# Minibinder against a CBS domain-containing protein: design log

## Target and site

The target was a CBS domain-containing protein from Bacteroidota; the sequence used may be one domain of a longer protein. CBS domains are small regulatory modules, many of which bind adenine nucleotides. The binder was an 87-residue minibinder built from three helices.

Target sequence: MLVRDLSFEALPQLKLSDRVYQVLNLMQEHHVEDLPVINGGKFAGMVNENTLLEVNDELALAELPNPPGMFSVKNDDHFLRAFAIANMHHLSVVPVVDRENNFTGAIEATALAGYASDFLQLQEPGALIVLETESRQYSFSEITKIVEANDAQITQLNTKPIHERDIIEVTVRINKLEVSDIVASFQRYDYVVKYYFGEELYTNELKENYENLMNYLSI

Starting design: MERARIRVQILSRQAKAAYREIKRLLRSDEDNDEELLELLEELEDIKDELERYRGLDDYSRIVYNWVSYMYERARRRIAEYIRRRRS

The predicted pose of the binder on its target:
């Protein structure tokens, strides 16, 4: 999912000649805390409400003691880039530009959580198992084989190095709800299983009831 | 005229300061109900005085508009903050 595939917000575009009091009024009218500055058709930075509350309200944006933030994403960037920038710089809005630095739109930071949830498939039923292993012992192929040997598939795998302890934390999402055999297999291969989660009890109950019925019917 | 314009500039500065402090206190876990209500009253007084100057020039009209928006936003957020603490 690329940035151009996301929904953009229509925001007023500021000029370097605009005054702080005019910008504060626009921010309130549009219910935003960040607005883009455009100079000569090019993106010239983002202005934040908190910054404007600290300065003389008759200053032009060109006269601000701190320059506007020059962080943006391109239309052909992966959406995770927008998510990373929004969190890194605490943005309510992420500006989008083309290869020539023309402003093409903005993405609401609140919308990025929904895109991230879809990307991680958080709505899909499945188990989550959290492992620790030594960083140099990490093997994607071994983890995959363990899961597949138990009639399941990995739907998501995330690695997080913990440099202080020379370990890697591996979070595995799987498409199977009953995980006890998989957990036991990981333990036999000397993985530390920190914790794990199945789906809600109702979901597990429905699957178990179906299996019990099929066994009873000898189908 | 110039004296009136200077008064609007002072009121704008005071409104910005009051609103900044309201935003800071709303993020705190402490009991700030009384201080928030005092700041809200200060912001309301500033808004009411700015209304008298809204016809002076474009600057004064625009300052009145965004201070009015800030006051209404602050009032709603402070009410919600106090309600959550009393529940």
């Amino acid at each position: 999912m690329l940035v151009r595939d996301l929904s953009f917000e229509a925001l007023p575009q500021l000029k370097l000649s605009d005054r702080v009091y005019q910008v504060l009024n626009l921010m309130q009218e549009h219910h935003v805390e960040d607005l883009p500055v455009i100079n000569g058709g090019k993106f010239a930075g983002m202005v934040n409400e908190n910054t404007l509350l600290e300065v003389n309200d008759e200053l032009a944006l060109a006269e601000l003691p701190n320059p506007p933030g020059m962080f943006s994403v391109k239309n052909d960037d992966h959406f995770l880039r927008a998510f990373a920038i929004a969190n890194m710089h605490h943005l309510s809005v992420v500006p989008v530009v083309d290869r020539e630095n023309n402003f093409t739109g903005a993405i609401e930071a609140t919308a990025l959580a929904g895109y991230a949830s879809d990307f991680l498939q958080l709505q899909e039923p499945g188990a989550l198992i959290v492992l620790e292993t030594e960083s140099r012992q990490y093997s994607f192929s071994e983890i995959t084989k363990i899961v597949e040997a138990n009639d399941a598939q990995i739907t998501q795998l995330n690695t997080k190095p913990i440099h202080e302890r020379d370990i890697i934390e591996v979070t595995v999402r799987i498409n199977k709800l009953e995980v006890s055999d998989i957990v036991a297999s990981f333990q036999r291969y000397d993985y530390v299983v920190k914790y794990y989660f199945g789906e809600e009890l109702y979901t597990n109950e429905l699957k178990e009831n179906y299996e019990n019925l099929m066994n009873y019917l000898s189908i | 005229m110039e004296r009136a314009r200077i008064r609007v500039q002072i009121l704008s500065r005071q409104a910005k300061a009051a609103y900044r402090e309201i935003k800071r206190l709303l993020r705190s876990d402490e009991d700030n109900d009384e201080e928030l209500l005092e700041l809200l009253e200060e912001l309301e007084d500033i808004k009411d005085e700015l209304e008298r100057y809204r016809g002076l020039d474009d600057y004064s009209r625009i300052v009145y508009n965004w201070v009015s928006y800030m006051y209404e936003r602050a009032r709603r957020r402070i009410a919600e903050y106090i309600r959550r603490r009393r529940s």

The site was formed by two target helices and the loops beside them. One helix ran from Tyr21 to Glu29, with Glu33 in the loop after it. The other ran from Glu49 to Glu54 and led into a loop holding Val55, Asn56, Asp57 and Glu58. The surface was therefore strongly acidic, with a greasy strip around Leu24, Leu52 and Leu53.

The binder met it with helices 1 and 3. On helix 1, Arg5, Gln9, Ser12, Lys16, Tyr19, Arg20 and Lys23 faced the second target helix and its loop. On helix 3, Tyr59, Ile62, Trp66, Tyr69 and Arg73 lay mostly along the first. Helix 2 had no listed contacts with the target.

Every structure and every verdict on binding below was computed, not measured at the bench. Each step was compared with the template, meaning the best design so far.

## 1. R27N + W66Y

The template here was the starting design. Arg27, near the end of binder helix 1, only grazed target Asn50. Trp66, in the middle of helix 3, lay against target Leu24 and Asn25.

The pair was predicted to bind better, and it became the new template. Tyr66 still covered Leu24 and Asn25, reached Tyr21 as well, and hydrogen-bonded to Asp57. Asn27 touched nothing steadily. The likely gain was at position 66, where tyrosine kept an aromatic ring and added a hydroxyl, though the edits were not tested apart.

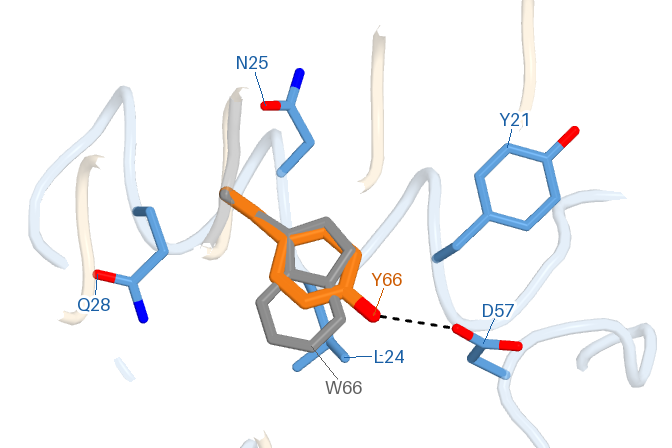
W66Y in close-up, with the old side chain gray, the new one orange, and target residues Tyr21, Leu24, Asn25, Gln28 and Asp57 blue. The close-ups each come from a single predicted structure, whose polar contacts are dashed; the text follows the consensus of the predictions, so the two can differ.

## 2. M1S + Q9R + K16R + M70F

Met1, at the binder's start, had no steady contact. Gln9 on helix 1 hydrogen-bonded to target Glu58. Lys16, also on helix 1, lay against Leu24, Leu53 and Asp57 and hydrogen-bonded to the backbone of Val55. Met70 on helix 3 rested on Gln28.

Together the four edits were expected to help, and they were carried into the template. Arg9 formed a salt bridge with Glu58, and Arg16 formed one with Asp57 while keeping the Val55 bond. Phe70 covered Leu53 as well as Gln28. Elsewhere, Arg73 gained a salt bridge with Glu49 and Arg5 lost its own with Glu58. More positive charge against an acidic loop probably contributed, but no single edit can be credited.

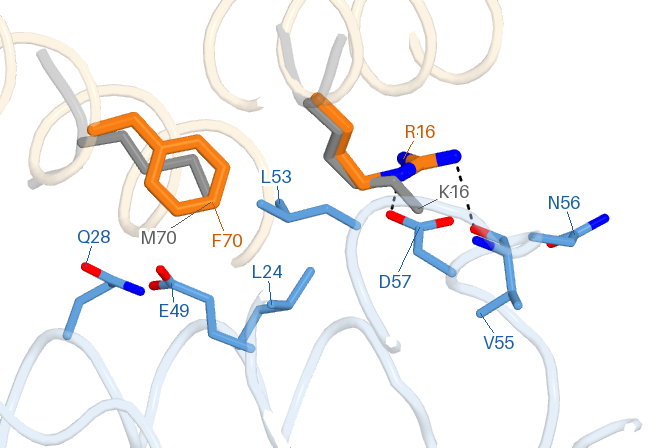
K16R and M70F, shown with target residues Leu24, Gln28, Glu49, Leu53, Val55, Asn56 and Asp57.

## 3. D33E + E42L

Both residues sat on binder helix 2, and neither Asp33 nor Glu42 touched the target.

The prediction was essentially unchanged, so the template stayed as it was. Glu33 and Leu42 made no steady contact either. That fits a helix whose side chains play no direct part in the interface.

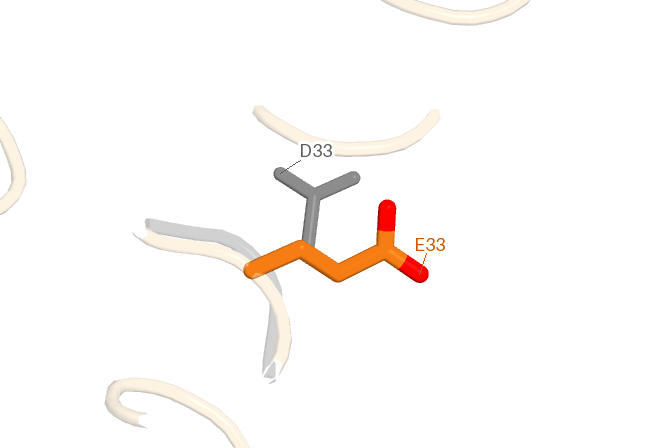
D33E, with no target residue close enough to be drawn.

## 4. Y66L + R73N

Tyr66 now lay against target Tyr21, Leu24 and Asn25 and hydrogen-bonded to Asp57. Arg73, further along helix 3, hydrogen-bonded to Gln28 and held a salt bridge with Glu49.

This variant was predicted to bind far worse, and the template was kept. The model did not settle on a trustworthy placement, so there were no new contacts to read. Leucine cannot hydrogen-bond to Asp57 through its side chain, and asparagine lacks arginine's charge; either loss, or both, may have mattered.

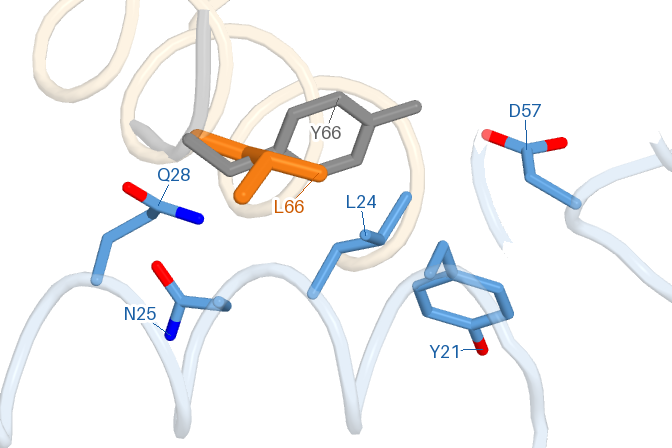
Y66L laid onto the template's pose, near target residues Tyr21, Leu24, Asn25, Gln28 and Asp57.

## 5. Y66S + F70T

This step again changed Tyr66, with its contacts to Tyr21, Leu24, Asn25 and Asp57. It also changed Phe70, one position along, which covered Gln28 and Leu53.

The pair was expected to hurt badly, and the template did not change. The modeled binder shifted on the target, and neither Ser66 nor Thr70 found a steady contact. Arg9, Arg16 and Arg20 each lost a contact too. Two small polar side chains probably left too little surface to replace two aromatic rings.

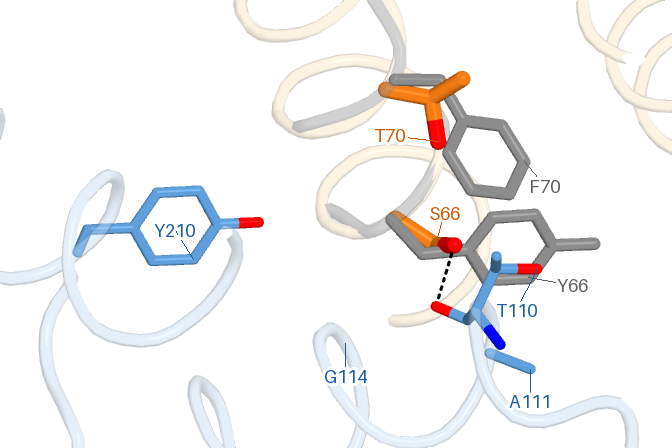
Y66S and F70T, with the old binder laid onto the new pose, near target residues Thr110, Ala111, Gly114 and Tyr210.

## 6. S12R + R20Y + Y59M + Y66F

On helix 1, Ser12 hydrogen-bonded to target Asp57, while Arg20 lay along Leu53 and Glu54 and hydrogen-bonded to the backbone of Leu53. On helix 3, Tyr59 rested on Tyr21, Asp57 and Glu58 and hydrogen-bonded to Asp57. Tyr66 made its usual contacts, including the bond to Asp57.

The combination was predicted to bind much worse, leaving the template in place. No reliable pose emerged. Three of the edits removed a hydroxyl that had bonded to Asp57, which may be part of the reason, but the four cannot be separated.

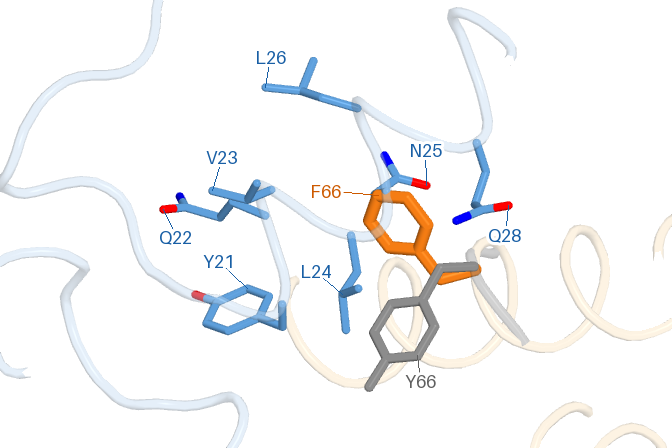
Y66F laid onto the template's pose, with target residues Tyr21 to Leu26 and Gln28.

## 7. R9K + R20K

Both edits were on helix 1 and kept a positive charge. Arg9 rested on target Glu58 and formed a salt bridge with it. Arg20 lay against Leu53 and Glu54 and hydrogen-bonded to the Leu53 backbone.

The double edit was expected to hurt, though not drastically, and was not carried forward. Lys9 kept the salt bridge but lost the close packing. Lys20 gained a salt bridge with Glu54, yet gave up both contacts with Leu53. Charge alone was apparently not enough; arginine's larger head group may serve better here.

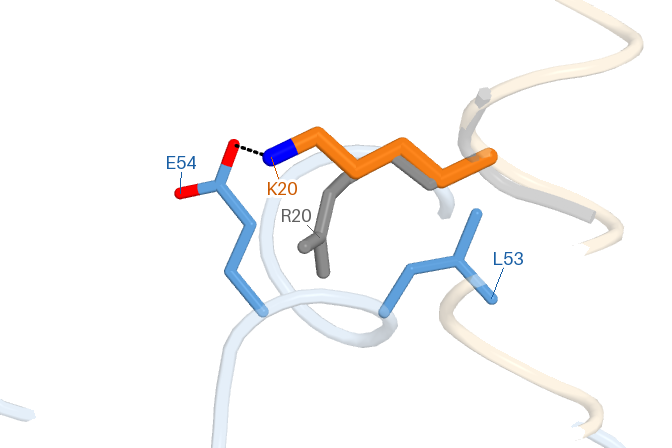
R20K beside target residues Leu53 and Glu54.

## 8. Y19F + R20E + K23F + F70Y

Tyr19 lay against target Leu53, and Arg20 held Leu53 and Glu54. Lys23, further along helix 1, made salt bridges with Glu33 and Glu49 and a hydrogen bond to Asn50. On helix 3, Phe70 covered Gln28 and Leu53.

A far weaker binder was predicted, so the template stood. The model gave no dependable placement. Two positive charges were lost beside target glutamates, and one became negative, so repulsion is a plausible cause. Y19F and F70Y cannot be judged from this step.

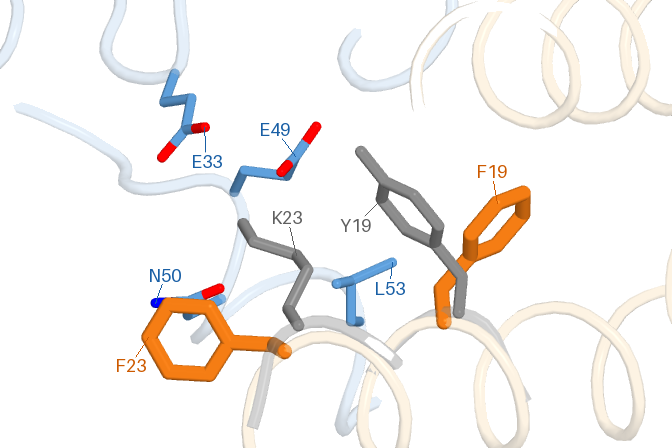
Y19F and K23F laid onto the template's pose, near target residues Glu33, Glu49, Asn50 and Leu53.

## 9. I62Y + R73K

Ile62 on helix 3 lay against target Tyr21 and Asn25. Arg73 hydrogen-bonded to Gln28 and formed a salt bridge with Glu49.

The step was predicted to make no real difference, and the template was retained. Tyr62 touched Tyr21, Gln22 and Asn25, and its backbone hydrogen-bonded to Asn25. Lys73 reproduced both of arginine's contacts. With the charge preserved at 73, the similar result is unsurprising.

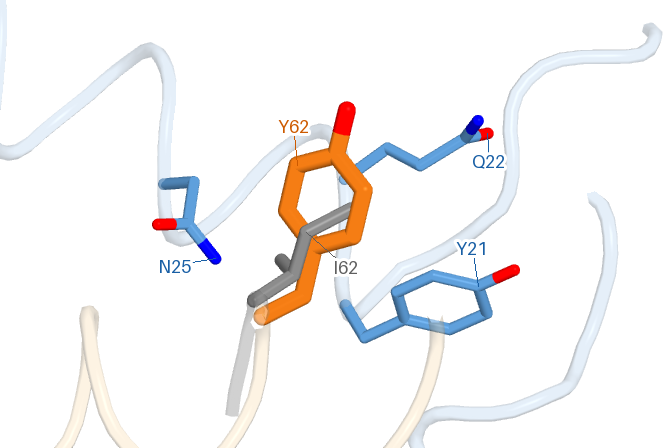
I62Y with target residues Tyr21, Gln22 and Asn25.

## 10. Y19F + N65S + Y66V + Y69N

Tyr19 rested on target Leu53. The other three edits were on helix 3: Asn65 just brushed Asn25, Tyr66 held Tyr21, Leu24, Asn25 and Asp57, and Tyr69 lay against Gln28 and Glu29.

The set was expected to be severely damaging, and the template remained. No pose could be trusted. Losing two aromatic rings from helix 3 probably cost contact surface, though the share of each edit is unknown.

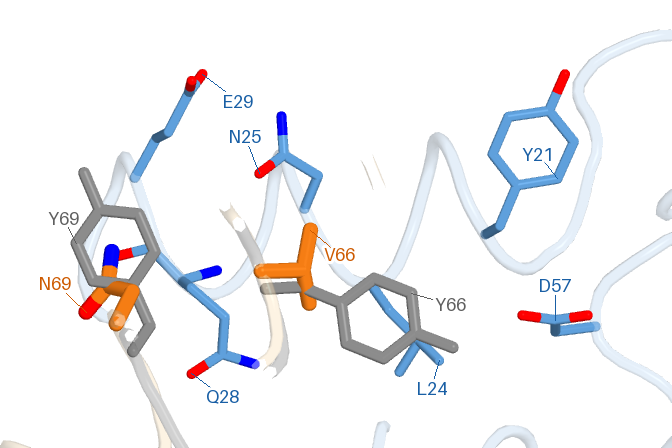
Y66V and Y69N laid onto the template's pose, with target residues Tyr21, Leu24, Asn25, Gln28, Glu29 and Asp57.

## 11. Y59M + R73E

Tyr59, near the start of helix 3, covered target Tyr21, Asp57 and Glu58 and hydrogen-bonded to Asp57. Arg73 bridged to Glu49 and hydrogen-bonded to Gln28.

The pair was predicted to bind far worse, so neither edit was kept. The placement was again unreliable. Glutamate at 73 would bring a negative charge toward Glu49, a likely source of repulsion; the cost of Y59M remains unclear.

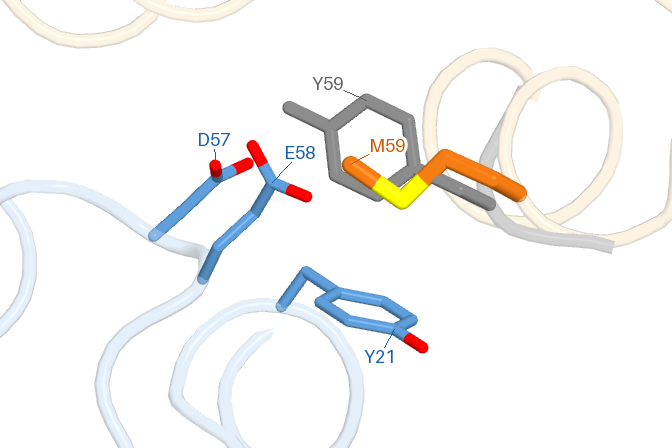
Y59M laid onto the template's pose, near target residues Tyr21, Asp57 and Glu58.

## 12. R16Y + K23M + I62L + R73L

Arg16 lay against target Leu53 and Asp57, with a salt bridge to Asp57 and a hydrogen bond to the Val55 backbone. Lys23 bridged to Glu33 and Glu49 and hydrogen-bonded to Asn50. Ile62 rested on Tyr21 and Asn25, and Arg73 held Gln28 and Glu49.

Much weaker binding was predicted, and the template carried on unchanged. No credible pose was found. Three positive charges facing an acidic surface disappeared at once, which probably outweighed the mild swap of isoleucine for leucine.

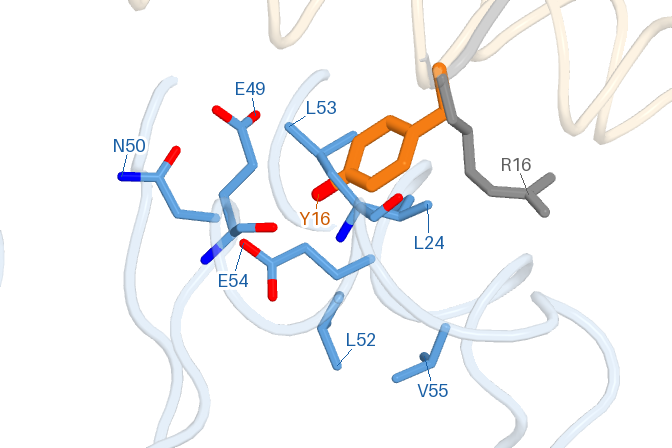
R16Y laid onto the template's pose, with target residues Leu24, Glu49, Asn50, Leu52, Leu53, Glu54 and Val55.

## 13. E44R + Y59R + I62D + Y69G

Glu44 on helix 2 touched nothing. Tyr59 covered target Tyr21, Asp57 and Glu58 and hydrogen-bonded to Asp57. Ile62 lay against Tyr21 and Asn25, and Tyr69 against Gln28 and Glu29.

The computed verdict was roughly level, and the template was left alone. Arg59 kept Tyr21 and Glu58 and formed a salt bridge with Asp57. Asp62 touched only Tyr21, Gly69 scarcely met Gln28, and Arg44 made no steady contact. Phe70 additionally reached Leu24. The new charge pair at Asp57 may have offset the losses, but the contacts do not prove it.

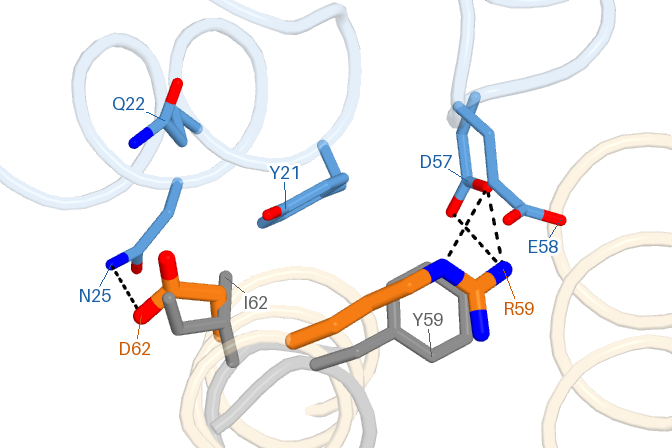
Y59R and I62D with target residues Tyr21, Gln22, Asn25, Asp57 and Glu58.

## 14. Y66T + R73H

Tyr66 contacted target Tyr21, Leu24 and Asn25 and hydrogen-bonded to Asp57, while Arg73 held Gln28 and Glu49.

This pair was expected to hurt a great deal, and the template was not replaced. The model offered no secure placement. Threonine has a hydroxyl but no ring, so lost size and aromatic surface may explain part of the result; R73H may also have contributed.

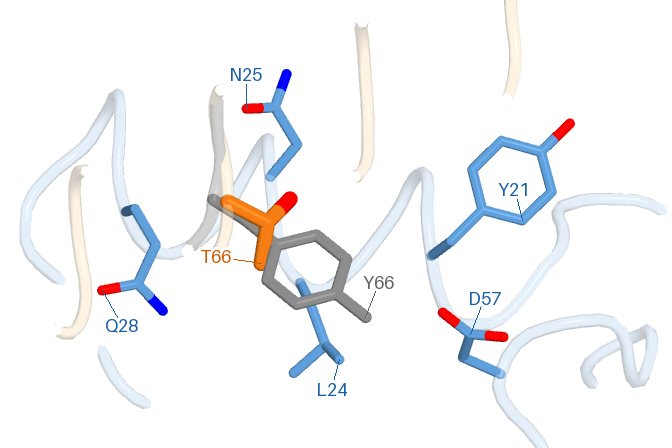
Y66T laid onto the template's pose, near target residues Tyr21, Leu24, Asn25, Gln28 and Asp57.

## 15. Y19Q + R20I + I62M + Y69L

Tyr19 lay against target Leu53, and Arg20 against Leu53 and Glu54 with a hydrogen bond to the Leu53 backbone. On helix 3, Ile62 met Tyr21 and Asn25, and Tyr69 met Gln28 and Glu29.

The four together were predicted to bind far worse, and the template held. No pose was firm enough to interpret. R20I removed a positive charge beside Glu54, a reasonable suspect, but its effect was not isolated.

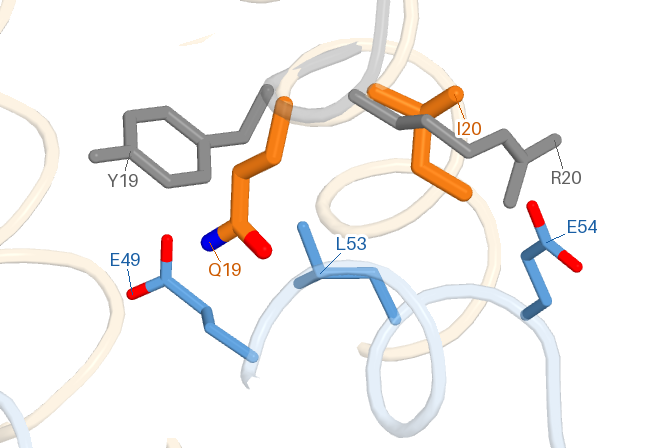
Y19Q and R20I laid onto the template's pose, with target residues Glu49, Leu53 and Glu54.

## 16. Y59R + N65Y + Y66I + Y69H

All four edits were on helix 3. Tyr59 covered target Tyr21, Asp57 and Glu58 and hydrogen-bonded to Asp57. Asn65 just brushed Asn25, Tyr66 held Tyr21, Leu24, Asn25 and Asp57, and Tyr69 rested on Gln28 and Glu29.

The prediction was for much poorer binding, so the template was kept. Arg59 formed salt bridges with Asp57 and Glu58, Tyr65 still only brushed Asn25, and His69 kept Gln28 alone. Ile66 covered the same three residues as tyrosine but lost the bond to Asp57. That lost polar contact is a candidate cause, since Y59R had been tolerated in step 13, but the combination leaves doubt.

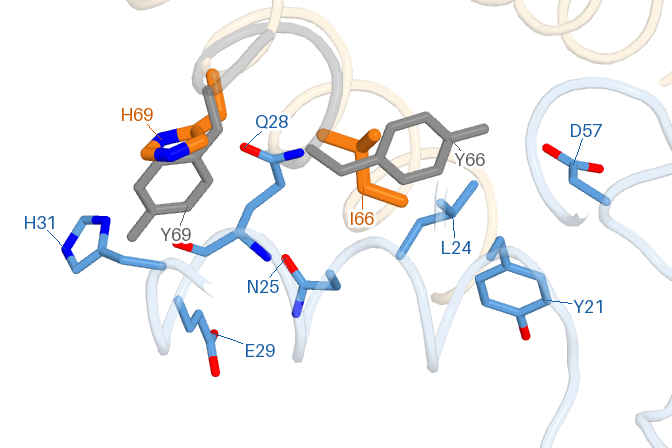
Y66I and Y69H with target residues Tyr21, Leu24, Asn25, Gln28, Glu29, His31 and Asp57.

## 17. R20L + K23V

Arg20 lay along target Leu53 and Glu54 and hydrogen-bonded to the Leu53 backbone. Lys23 bridged to Glu33 and Glu49 and hydrogen-bonded to Asn50.

The double edit was expected to hurt severely, and the template was unchanged. Leu20 still covered Leu53 and Glu54 but lost the hydrogen bond, while Val23 reached nothing. Arg16 picked up a bond to the Leu53 backbone; Arg73 lost its bond to Gln28, and Phe70 moved from Gln28 to Glu49. Greasy contact evidently did not make up for two missing positive charges.

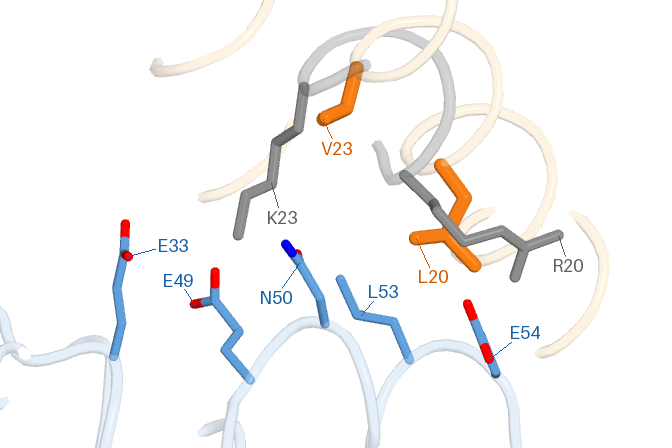
R20L and K23V with target residues Glu33, Glu49, Asn50, Leu53 and Glu54.

## 18. R9N + R16Y

Arg9 rested on target Glu58 and formed a salt bridge with it. Arg16 lay against Leu53 and Asp57, bridged to Asp57, and hydrogen-bonded to the Val55 backbone.

The pair was predicted to bind far worse and was not adopted. Asn9 hardly met Glu58. Tyr16 covered Leu24, Leu53 and Asp57 and hydrogen-bonded to Asp57, but the salt bridge and the Val55 bond were gone. Arg5 regained a salt bridge with Glu58, while Tyr66 left Tyr21 and Asn25 for Gln28 and Glu49. Losing two positive charges beside an acidic loop probably mattered most.

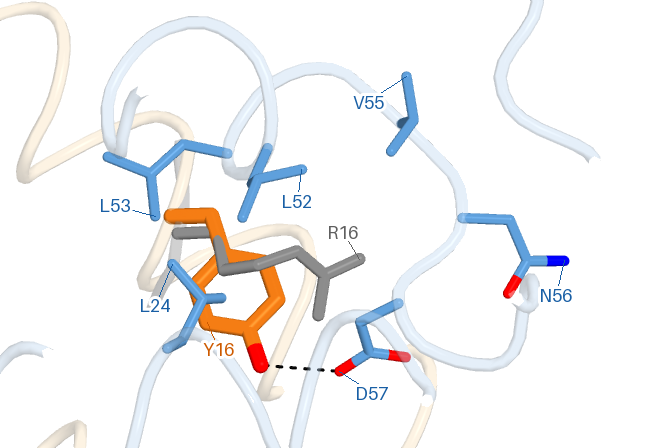
R16Y with target residues Leu24, Leu52, Leu53, Val55, Asn56 and Asp57.

## Final design

The best design was the template from step 2, carrying R27N, W66Y, M1S, Q9R, K16R and M70F. It was predicted to bind far better than the starting design, with a confidently modeled interface.

Final design: SERARIRVRILSRQARAAYREIKRLLNSDEDNDEELLELLEELEDIKDELERYRGLDDYSRIVYNYVSYFYERARRRIAEYIRRRRS

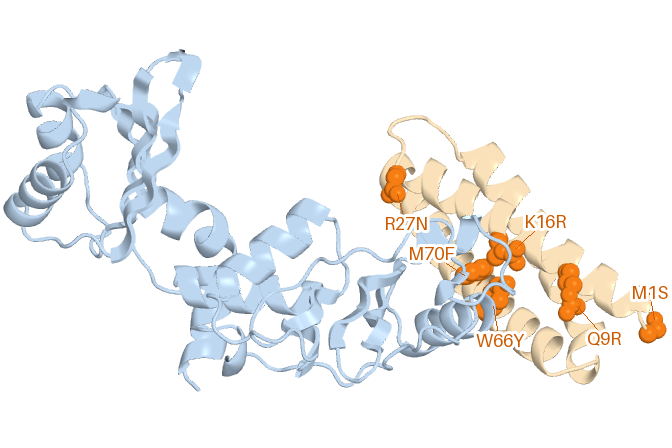
The whole final complex, target pale blue and binder pale orange, with the side chains that differ from the start as orange spheres.

## What this target wants from a binder

The predictions favor a positively charged helix 1 against the acidic second target helix and its loop. Arginine looked best at 9, 16 and 20. Lysine at 9 and 20 together was predicted to be worse, and every uncharged or acidic replacement tried at 20 appeared in a far worse variant. Position 23 favored lysine, which reached Glu33, Glu49 and Asn50; phenylalanine, methionine and valine all appeared in failing combinations.

On helix 3, position 66 favored tyrosine, which joined an aromatic face for Tyr21, Leu24 and Asn25 to a hydrogen bond with Asp57. Leucine, serine, phenylalanine, valine, threonine and isoleucine all came with far worse predictions, though always alongside other edits. Phenylalanine at 70 suited Gln28 and Leu53. Position 73 wanted a positive charge, and lysine seemed as good as arginine.

Other positions were looser. At 59, tyrosine or arginine could meet Asp57, whereas methionine appeared only in failing sets. Position 62 accepted tyrosine, and aspartate or glycine was tolerated at 62 and 69 respectively when combined with Y59R. The helix 2 edits tried had little predicted effect. Tyr19 and Ser12 were changed only within larger failing sets, so their own value is unsettled.

The main things to avoid are negative charge facing the target's glutamates, loss of the arginines and lysine on helix 1, and small or purely greasy side chains at position 66.